# Substitutions in a nanobody against (R)-specific enoyl-CoA hydratase

Our target was the (R)-specific enoyl-CoA hydratase from Betaproteobacteria: MKDKSHAWVAVGEKFSKLHTFTEDQVRAFATDAGDTNPLHHDAAVAAASRYKKLIVSGTHTTALILGLTASHFSKSYCVVGISFSVEFRRPVLADATVQIEWEVVATSMKKDKVQRVELRGGMYDEKGDLCVQATGTTRISLPT

Our starting nanobody, numbered sequentially rather than by antibody convention, was: EVQLVESGGGLVQAGGSLRLSCVASGIDDEDYFIAWYRQPPGNERDWVATISNLGTKYADSVKGRFTVSRDNAKNTLYLQMNSLEPEDTATYYCWDILNRIWGQGTLVTVSS

Computed backbone of the complex, before any changes:
């Protein structure tokens, strides 16, 4: 009798989320992350900068892009993050809406009930410009 | 499959108004990220405005004159263009940022 198989993660699986960064969120997150750069906190400093507005901290954009992988896979699996890397390509302004997206680019079974999942992702602004480029590796298993 | 079709372009006098439509089949009511771009004759495409379920943004050159909106019931996006100037002459495109799909464009000509 064949076991009822669960659908493991497949290469080509995509997921995404829209997110809006408010100024209050930008300040609060930068404070909690220990990022004291005045471009994330001080409206007068930001207005005088070439950005003309508060910018979202790299810690904040990174946390959200990583968090989407956990939120996505934990719906159906036990998931742990293994590693990721990020490249900051363009600033994200406060009050911007961004698309965060990921695609599964490789998978492998590490042992009977553990799958390694490799992902490529990004964060895009309202012009569709790439602001953060990312790669990641997670491990998933079936819930007990 | 997502497909985008623009319409409503035409000839209009300076100071006039036009409303462009972008019919977007296959777009989710809860999760969409659509931009309007324009390409003036002999120039590159310029960003005009973006609409999502979370809000709208506009290029400085069109703020106060152009408005983006969506009719959820018809899966149609609109670009309302008021106080048109000859510099607004361009082919206007809608672009689905989420799905990476361009429409074919609709020509707007603003005469003085």
């Amino acid at each position: 009798m064949k076991d009822k198989s669960h659908a493991w993660v497949a290469v080509g699986e995509k997921f995404s989320k829209l997110h809006t960064f408010t100024e209050d969120q930008v300040r609060a997150f930068a404070t909690d992350a220990g990022d004291t750069n005045p471009l994330h906190h001080d409206a007068a400093v930001a207005a005088a900068s070439r950005y003309k507005k508060l910018i979202v901290s790299g810690t904040h954009t990174t946390a959200l892009i990583l968090g989407l992988t956990a939120s996505h896979f934990s719906k159906s699996y036990c998931v742990v993050g293994i590693s990721f890397s990020v490249e900051f390509r363009r600033p994200v302004l406060a009050d911007a809406t961004v698309q965060i997206e990921w695609e599964v680019v490789a998978t492998s079974m590490k042992k009977d009930k553990v799958q390694r999942v490799e992902l490529r992702g990004g964060m895009y602004d309202e012009k569709g410009d790439l602001c953060v480029q990312a790669t990641g590796t997670t491990r998933i298993s079936l819930p007990t | 499959e997502v497909q985008l079709v623009e319409s409503g372009g035409g000839l209009v006098q300076a100071g006039g108004s036009l409303r462009l439509s972008c019919v977007a089949s296959g777009i989710d009511d809860e999760d969409y990220f659509i931009a309007w771009y324009r390409q003036p004759p002999g120039n590159e495409r310029d960003w005009v405005a973006t609409i999502s379920n979370l809000g709208t943004k506009y290029a400085d050159s069109v703020k106060g004159r152009f408005t983006v909106s969506r009719d959820n019931a018809k899966n149609t996006l609109y670009l309302q263009m008021n106080s048109l100037e000859p510099e607004d002459t361009a082919t206007y495109y809608c672009w689905d940022i989420l799905n990476r799909i361009w429409g074919q464009g609709t020509l707007v000509t603003v005469s003085s």

Nothing here was measured; all structures and binding effects are computational predictions.

## Y32V, F33M, S52Q and L98Y

This variant was predicted to be a far worse binder than the starting design, and it could not be placed reliably. In CDR1, F33 had rested against target L18, T97, V98, Q99, D125 and E126. In CDR3, L98 had met target Q99, while binder Y32 and S52 only grazed the surface. We could not single out one substitution as the cause.

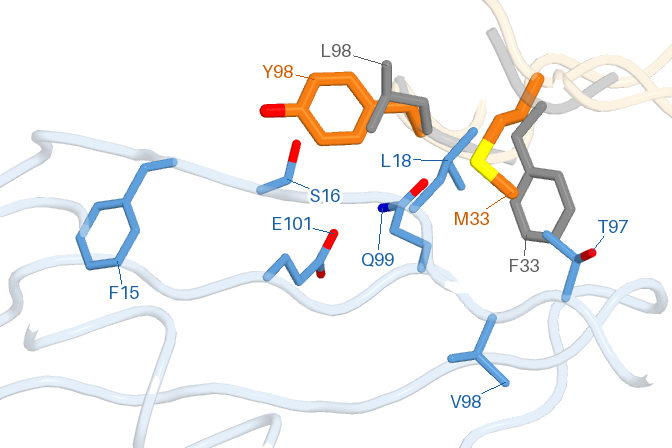
F33M and L98Y overlaid on the earlier pose near target L18, T97 and Q99, with old side chains gray, new ones orange and target residues blue. Each close-up shows one of several predicted models, with close polar atoms joined by dashes; the text counts only contacts that most of the models share.

## L98I

Predicted affinity improved after L98I. Both side chains lay against target Q99, so the contacts did not explain the gain, although isoleucine's branch near the backbone may have suited this spot. This variant became the parent sequence, on which we built next.

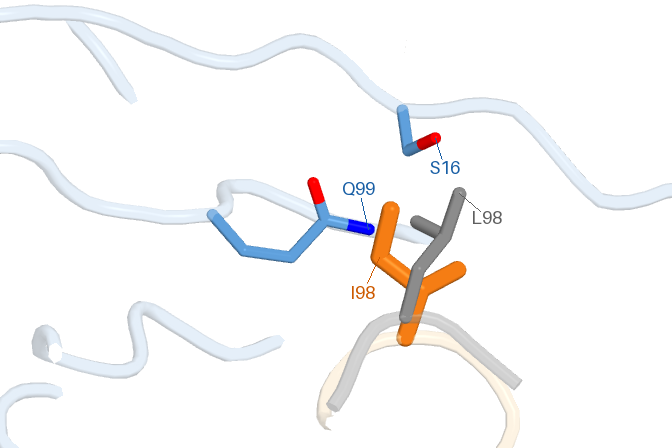
L98I beside target S16 and Q99.

## R100L

R100L was expected to leave the nanobody far less able to bind. In CDR3, R100 had formed a salt bridge with target E101 and both contacted and hydrogen-bonded to target Y124. Leucine offers neither charge nor a side-chain hydrogen bond, which probably explains why no dependable complex emerged.

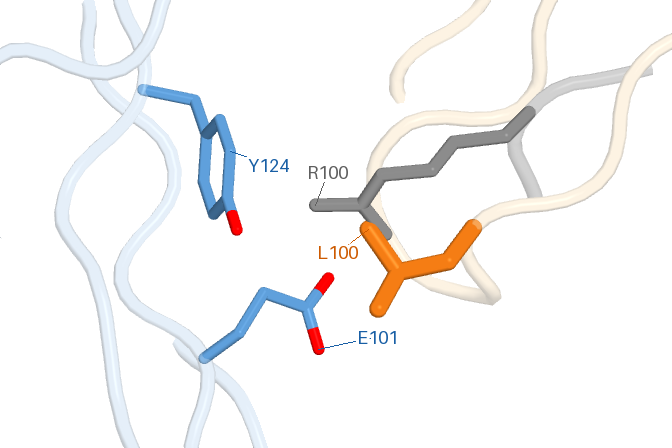
R100L beside target E101 and Y124.

## F33K, T50R, I97V and R100K

This variant was modelled as a far worse binder than the parent sequence, with no clear binding mode. It put a charge into F33's broad contact patch and enlarged CDR2's T50, which had hydrogen-bonded to the backbone of target E126. It also trimmed binder I97, beside target E126 and G128, and changed the partner of target E101. Their separate effects remained unknown.

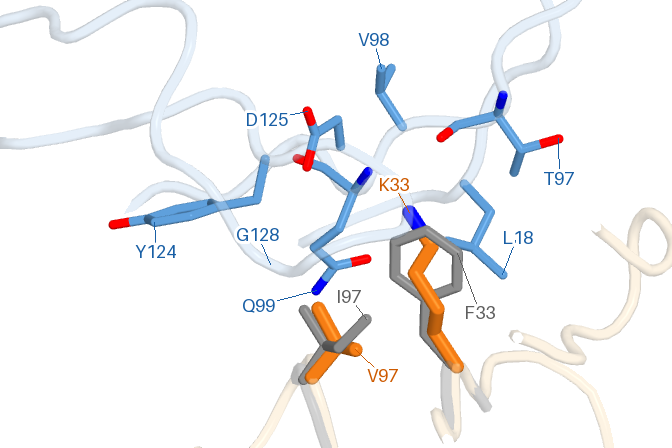
F33K and I97V overlaid on the earlier pose near target L18, T97, Q99 and G128.

## Y32V, N53I, L54Y and I98L

Computed affinity fell sharply after these substitutions, and the nanobody's placement became uncertain. Binder Y32 and N53 had only brushed target L18, but CDR2's L54 had nestled against target L18, H19 and T97. Tyrosine may have been too bulky there, and I98L also undid the earlier gain.

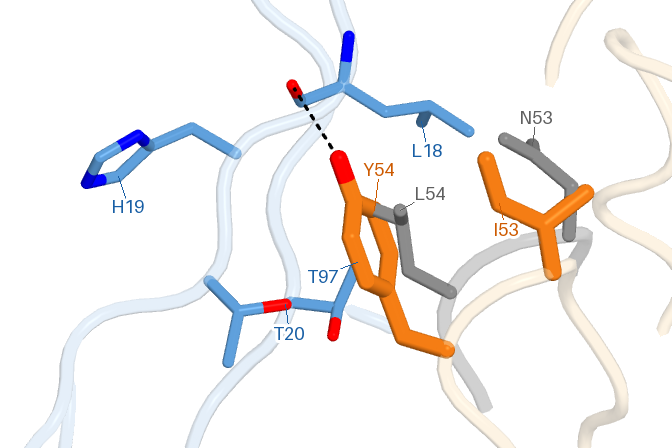
L54Y and N53I near target L18, H19, T20 and T97.

## I97N

I97N was predicted to leave the nanobody far less able to bind, and gave no trustworthy pose. In CDR3, I97 had leaned on the target loop at E126 and G128. Glycine leaves backbone exposed for a hydrophobic side chain to cover, and the polar asparagine probably served poorly in that role.

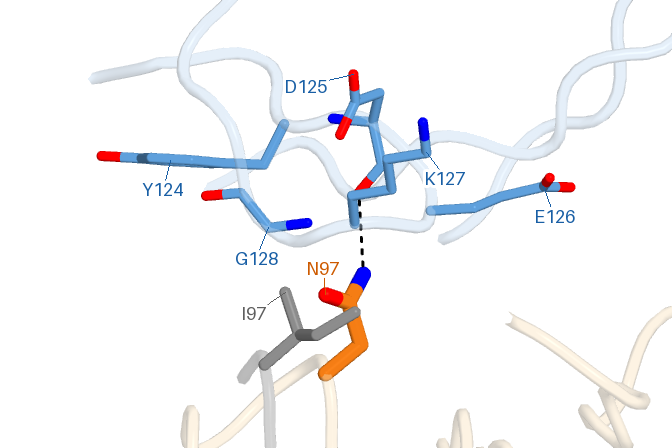
I97N beside the target stretch from Y124 to G128.

## F33Y, N53D, I98V and R100Q

We predicted a far worse binder from this combination, which did not dock convincingly. R100Q removed the charge facing target E101, a plausible cause given R100L. However, the variant also added a hydroxyl to F33's contact patch, put an acid near target L18 and shortened the side chain against target Q99.

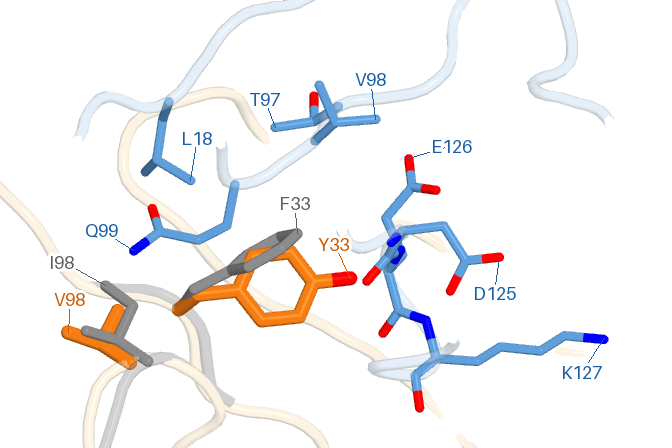
F33Y and I98V overlaid on the earlier pose near target L18, T97, Q99 and E126.

## D29P, D31L, F33M and R100K

Predicted affinity improved after these substitutions. In CDR1, D31 had scarcely reached target S16 and L18, whereas L31 settled along the target strand at S16, K17 and L18, perhaps supplying useful hydrophobic contact. Binder position 29 made no lasting contact before or after.

M33 kept target L18, T97 and E126 but gave up V98, Q99 and D125. K100 kept the salt bridge to target E101 and the contact with Y124, though not the hydrogen bond. F33M and R100K had each appeared in a losing combination, yet were tolerated here. No substitution could take sole credit, and all four entered the parent sequence.

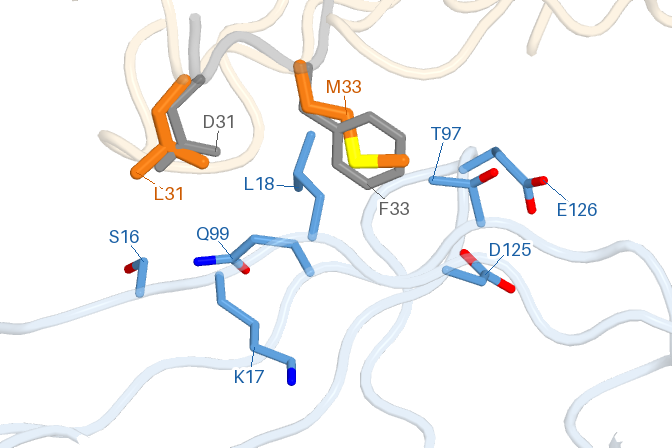
F33M and D31L near target S16, K17, L18, T97 and E126.

## T50W

T50W was expected to leave the nanobody far less able to bind than the new parent sequence. Threonine had sat against target E126 and hydrogen-bonded to its backbone. The much larger tryptophan probably did not fit, and no reliable complex formed in the model.

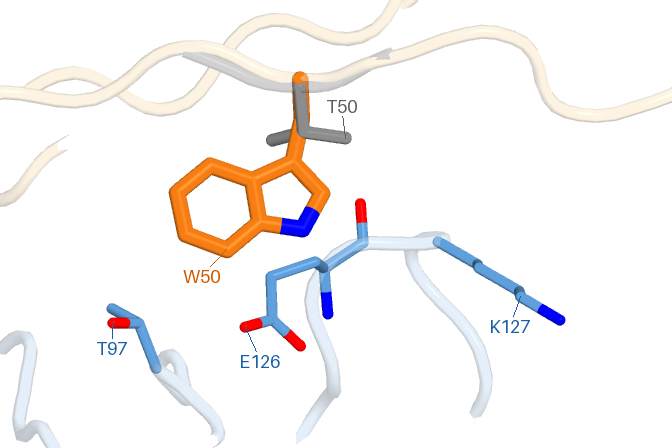
T50W overlaid on the earlier pose near target T97, E126 and K127.

## M33Y, L54P, K57Y and W95Q

This variant was computed to be a far worse binder, with its position unresolved. In CDR2, K57 had made a salt bridge with target E126 and a hydrogen bond to the backbone of target D95. Tyrosine could not keep that salt bridge. Binder M33 and L54, both against target L18 and T97, also changed, as did W95, which by then only skimmed target K127 and G128. The blame could not be apportioned.

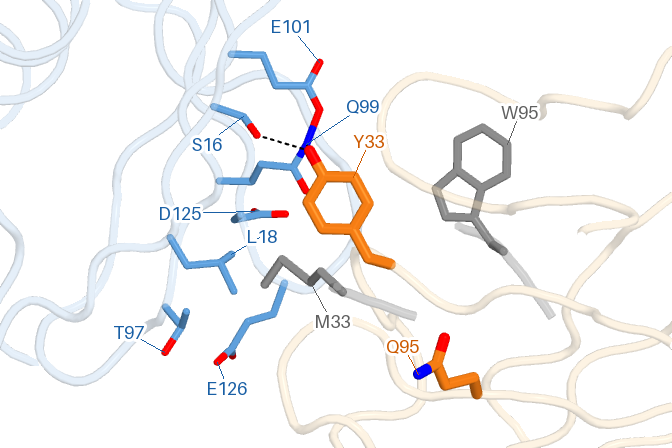
M33Y and W95Q near target L18, T97, Q99 and E126.

## L31F

Predicted affinity was reduced after L31F. Phenylalanine touched the same target residues as leucine, S16, K17 and L18, so no lost contact accounted for the decline. A rigid ring may have matched this strand less well than a smaller aliphatic side chain.

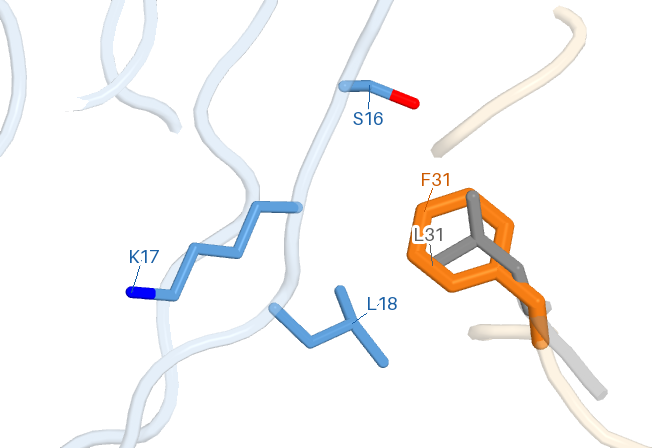
L31F beside target S16, K17 and L18.

## N53I, L54D, I97M and I98N

These substitutions were predicted to leave the nanobody far less able to bind, without a credible pose. L54D brought a charge against target L18, H19 and T97, and I98N made the contact with target Q99 polar. I97M reshaped the cover over target E126 and G128, while N53I was peripheral. Lost hydrophobic contact was a plausible but unproven cause.

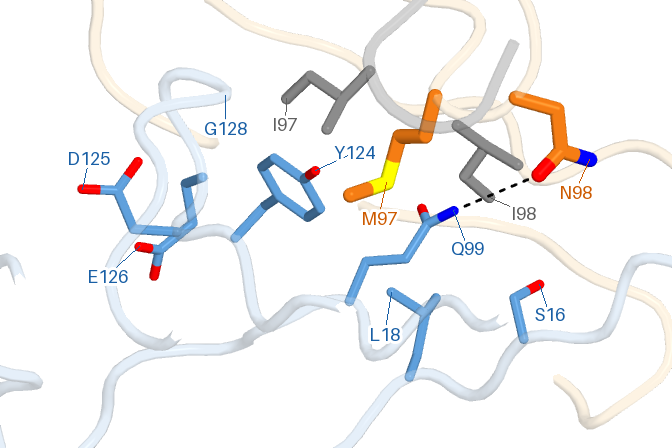
I97M and I98N near target Q99, E126 and G128.

## T50N

The T50N variant was modelled as a far worse binder, and could not be positioned with confidence. Asparagine can donate hydrogen bonds, but its longer, flat amide may not have met the backbone of target E126 as threonine had. Polarity alone seemed insufficient.

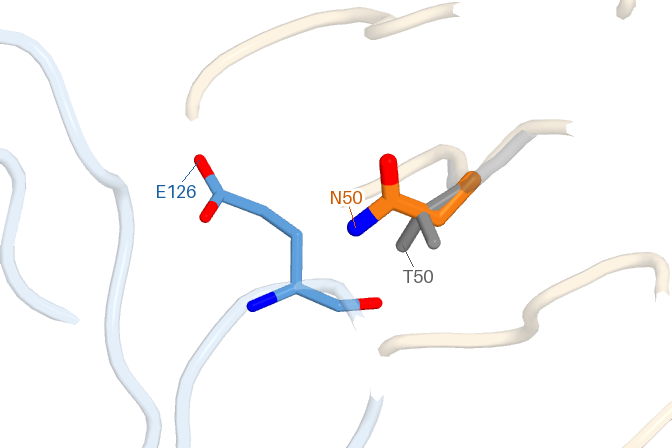
T50N overlaid on the earlier pose beside target E126.

## Y32F

Predicted affinity was essentially unchanged after Y32F. Either ring in CDR1 only grazed target L18, so the hydroxyl apparently contributed little. The parent sequence kept tyrosine.

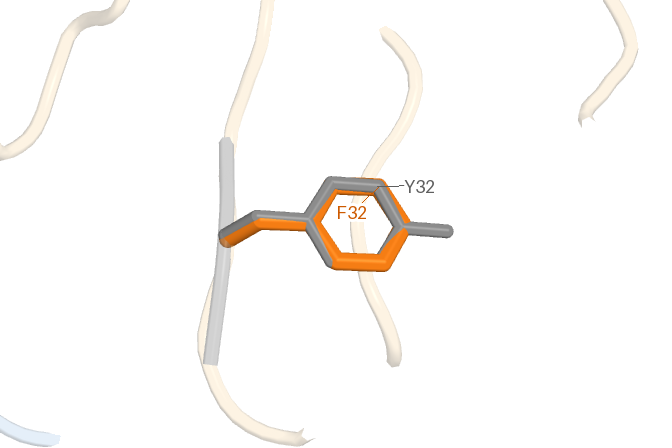
Y32F, with no target residue close enough to be drawn.

## T50S

T50S was expected to leave the nanobody less able to bind, though the loss was milder than with tryptophan or asparagine. Serine preserved both the contact with target E126 and the hydrogen bond to its backbone. We inferred that threonine's methyl group filled space or helped orient the hydroxyl.

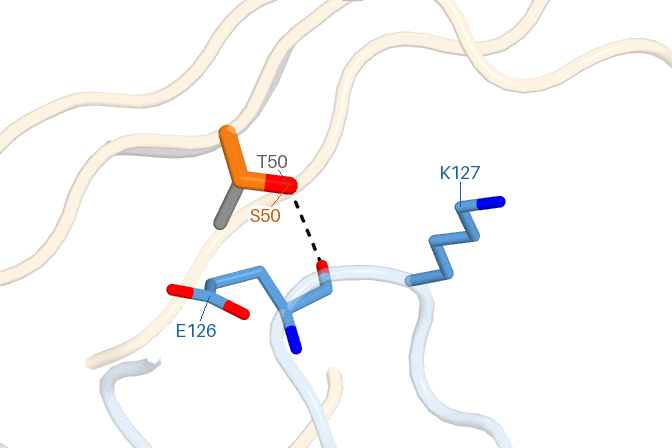
T50S beside target E126 and K127.

## Y32F, K57R, I97P and I98L

We predicted a far worse binder from this variant, which lacked a well-defined pose. Y32F alone had been neutral, directing suspicion elsewhere. K57R kept the charge but altered the geometry facing target D95 and E126. I97P constrained CDR3 beside target E126 and G128, and I98L restored the less favored leucine at target Q99.

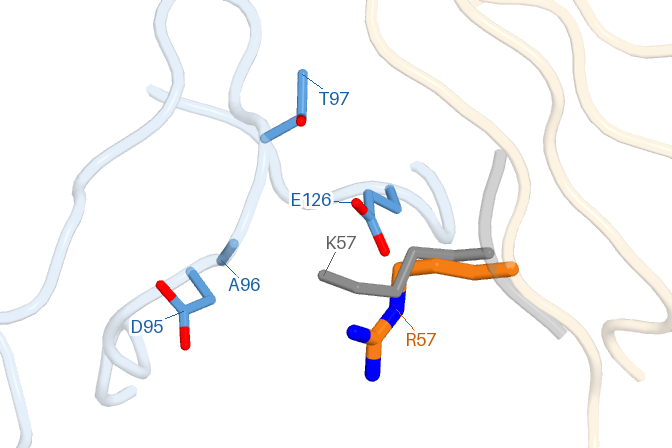
K57R near target D95, A96, T97 and E126.

## I98V

Computed affinity stayed about the same after I98V. Valine still lay against target Q99 and, like isoleucine but unlike leucine, branches at the beta carbon. That shape may have mattered more than length. The parent sequence kept isoleucine.

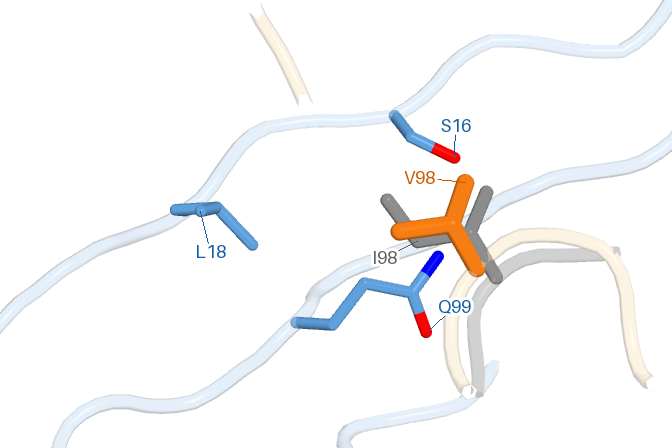
I98V near target S16, L18 and Q99.

## The resulting design

The best design overall carried D29P, D31L, F33M, L98I and R100K. It had a confidently modelled interface and was predicted to bind far better than the starting nanobody.

Its sequence was: EVQLVESGGGLVQAGGSLRLSCVASGIDPELYMIAWYRQPPGNERDWVATISNLGTKYADSVKGRFTVSRDNAKNTLYLQMNSLEPEDTATYYCWDIINKIWGQGTLVTVSS

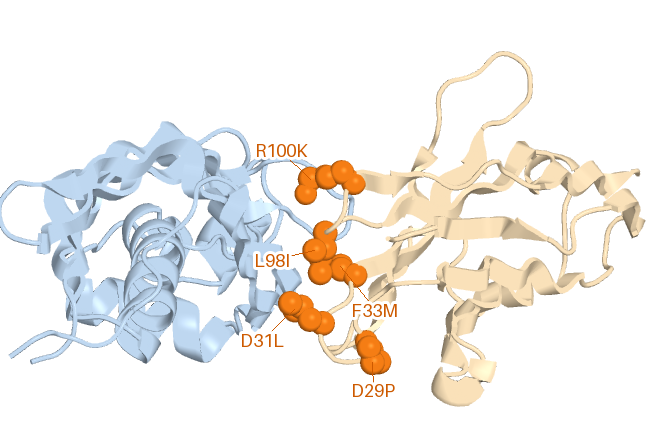
The whole final complex, with the target pale blue, the binder pale orange and side chains that differ from the start as orange spheres.

## What this target wants from a binder

The predictions favored a close fit around the target loop from E126 to G128. That meant threonine at binder position 50 for the backbone hydrogen bond and hydrophobic isoleucine at 97. Binder K57 paired with target E126, and framework Y37 and W47 held target K127, though none of these was tested alone.

Along the target strands, the predictions favored leucine over phenylalanine at binder position 31, while hydrophobic M33 and L54 covered target L18 and T97. Binder position 98 suited a beta-branched isoleucine or valine against target Q99, and position 100 a positive charge, lysine or arginine, facing target E101.

They argued against enlarging or trimming binder T50, making I97 polar, or removing the charge at 100. Substitutions seen only in losing combinations remained suspect, but were not individually ruled out.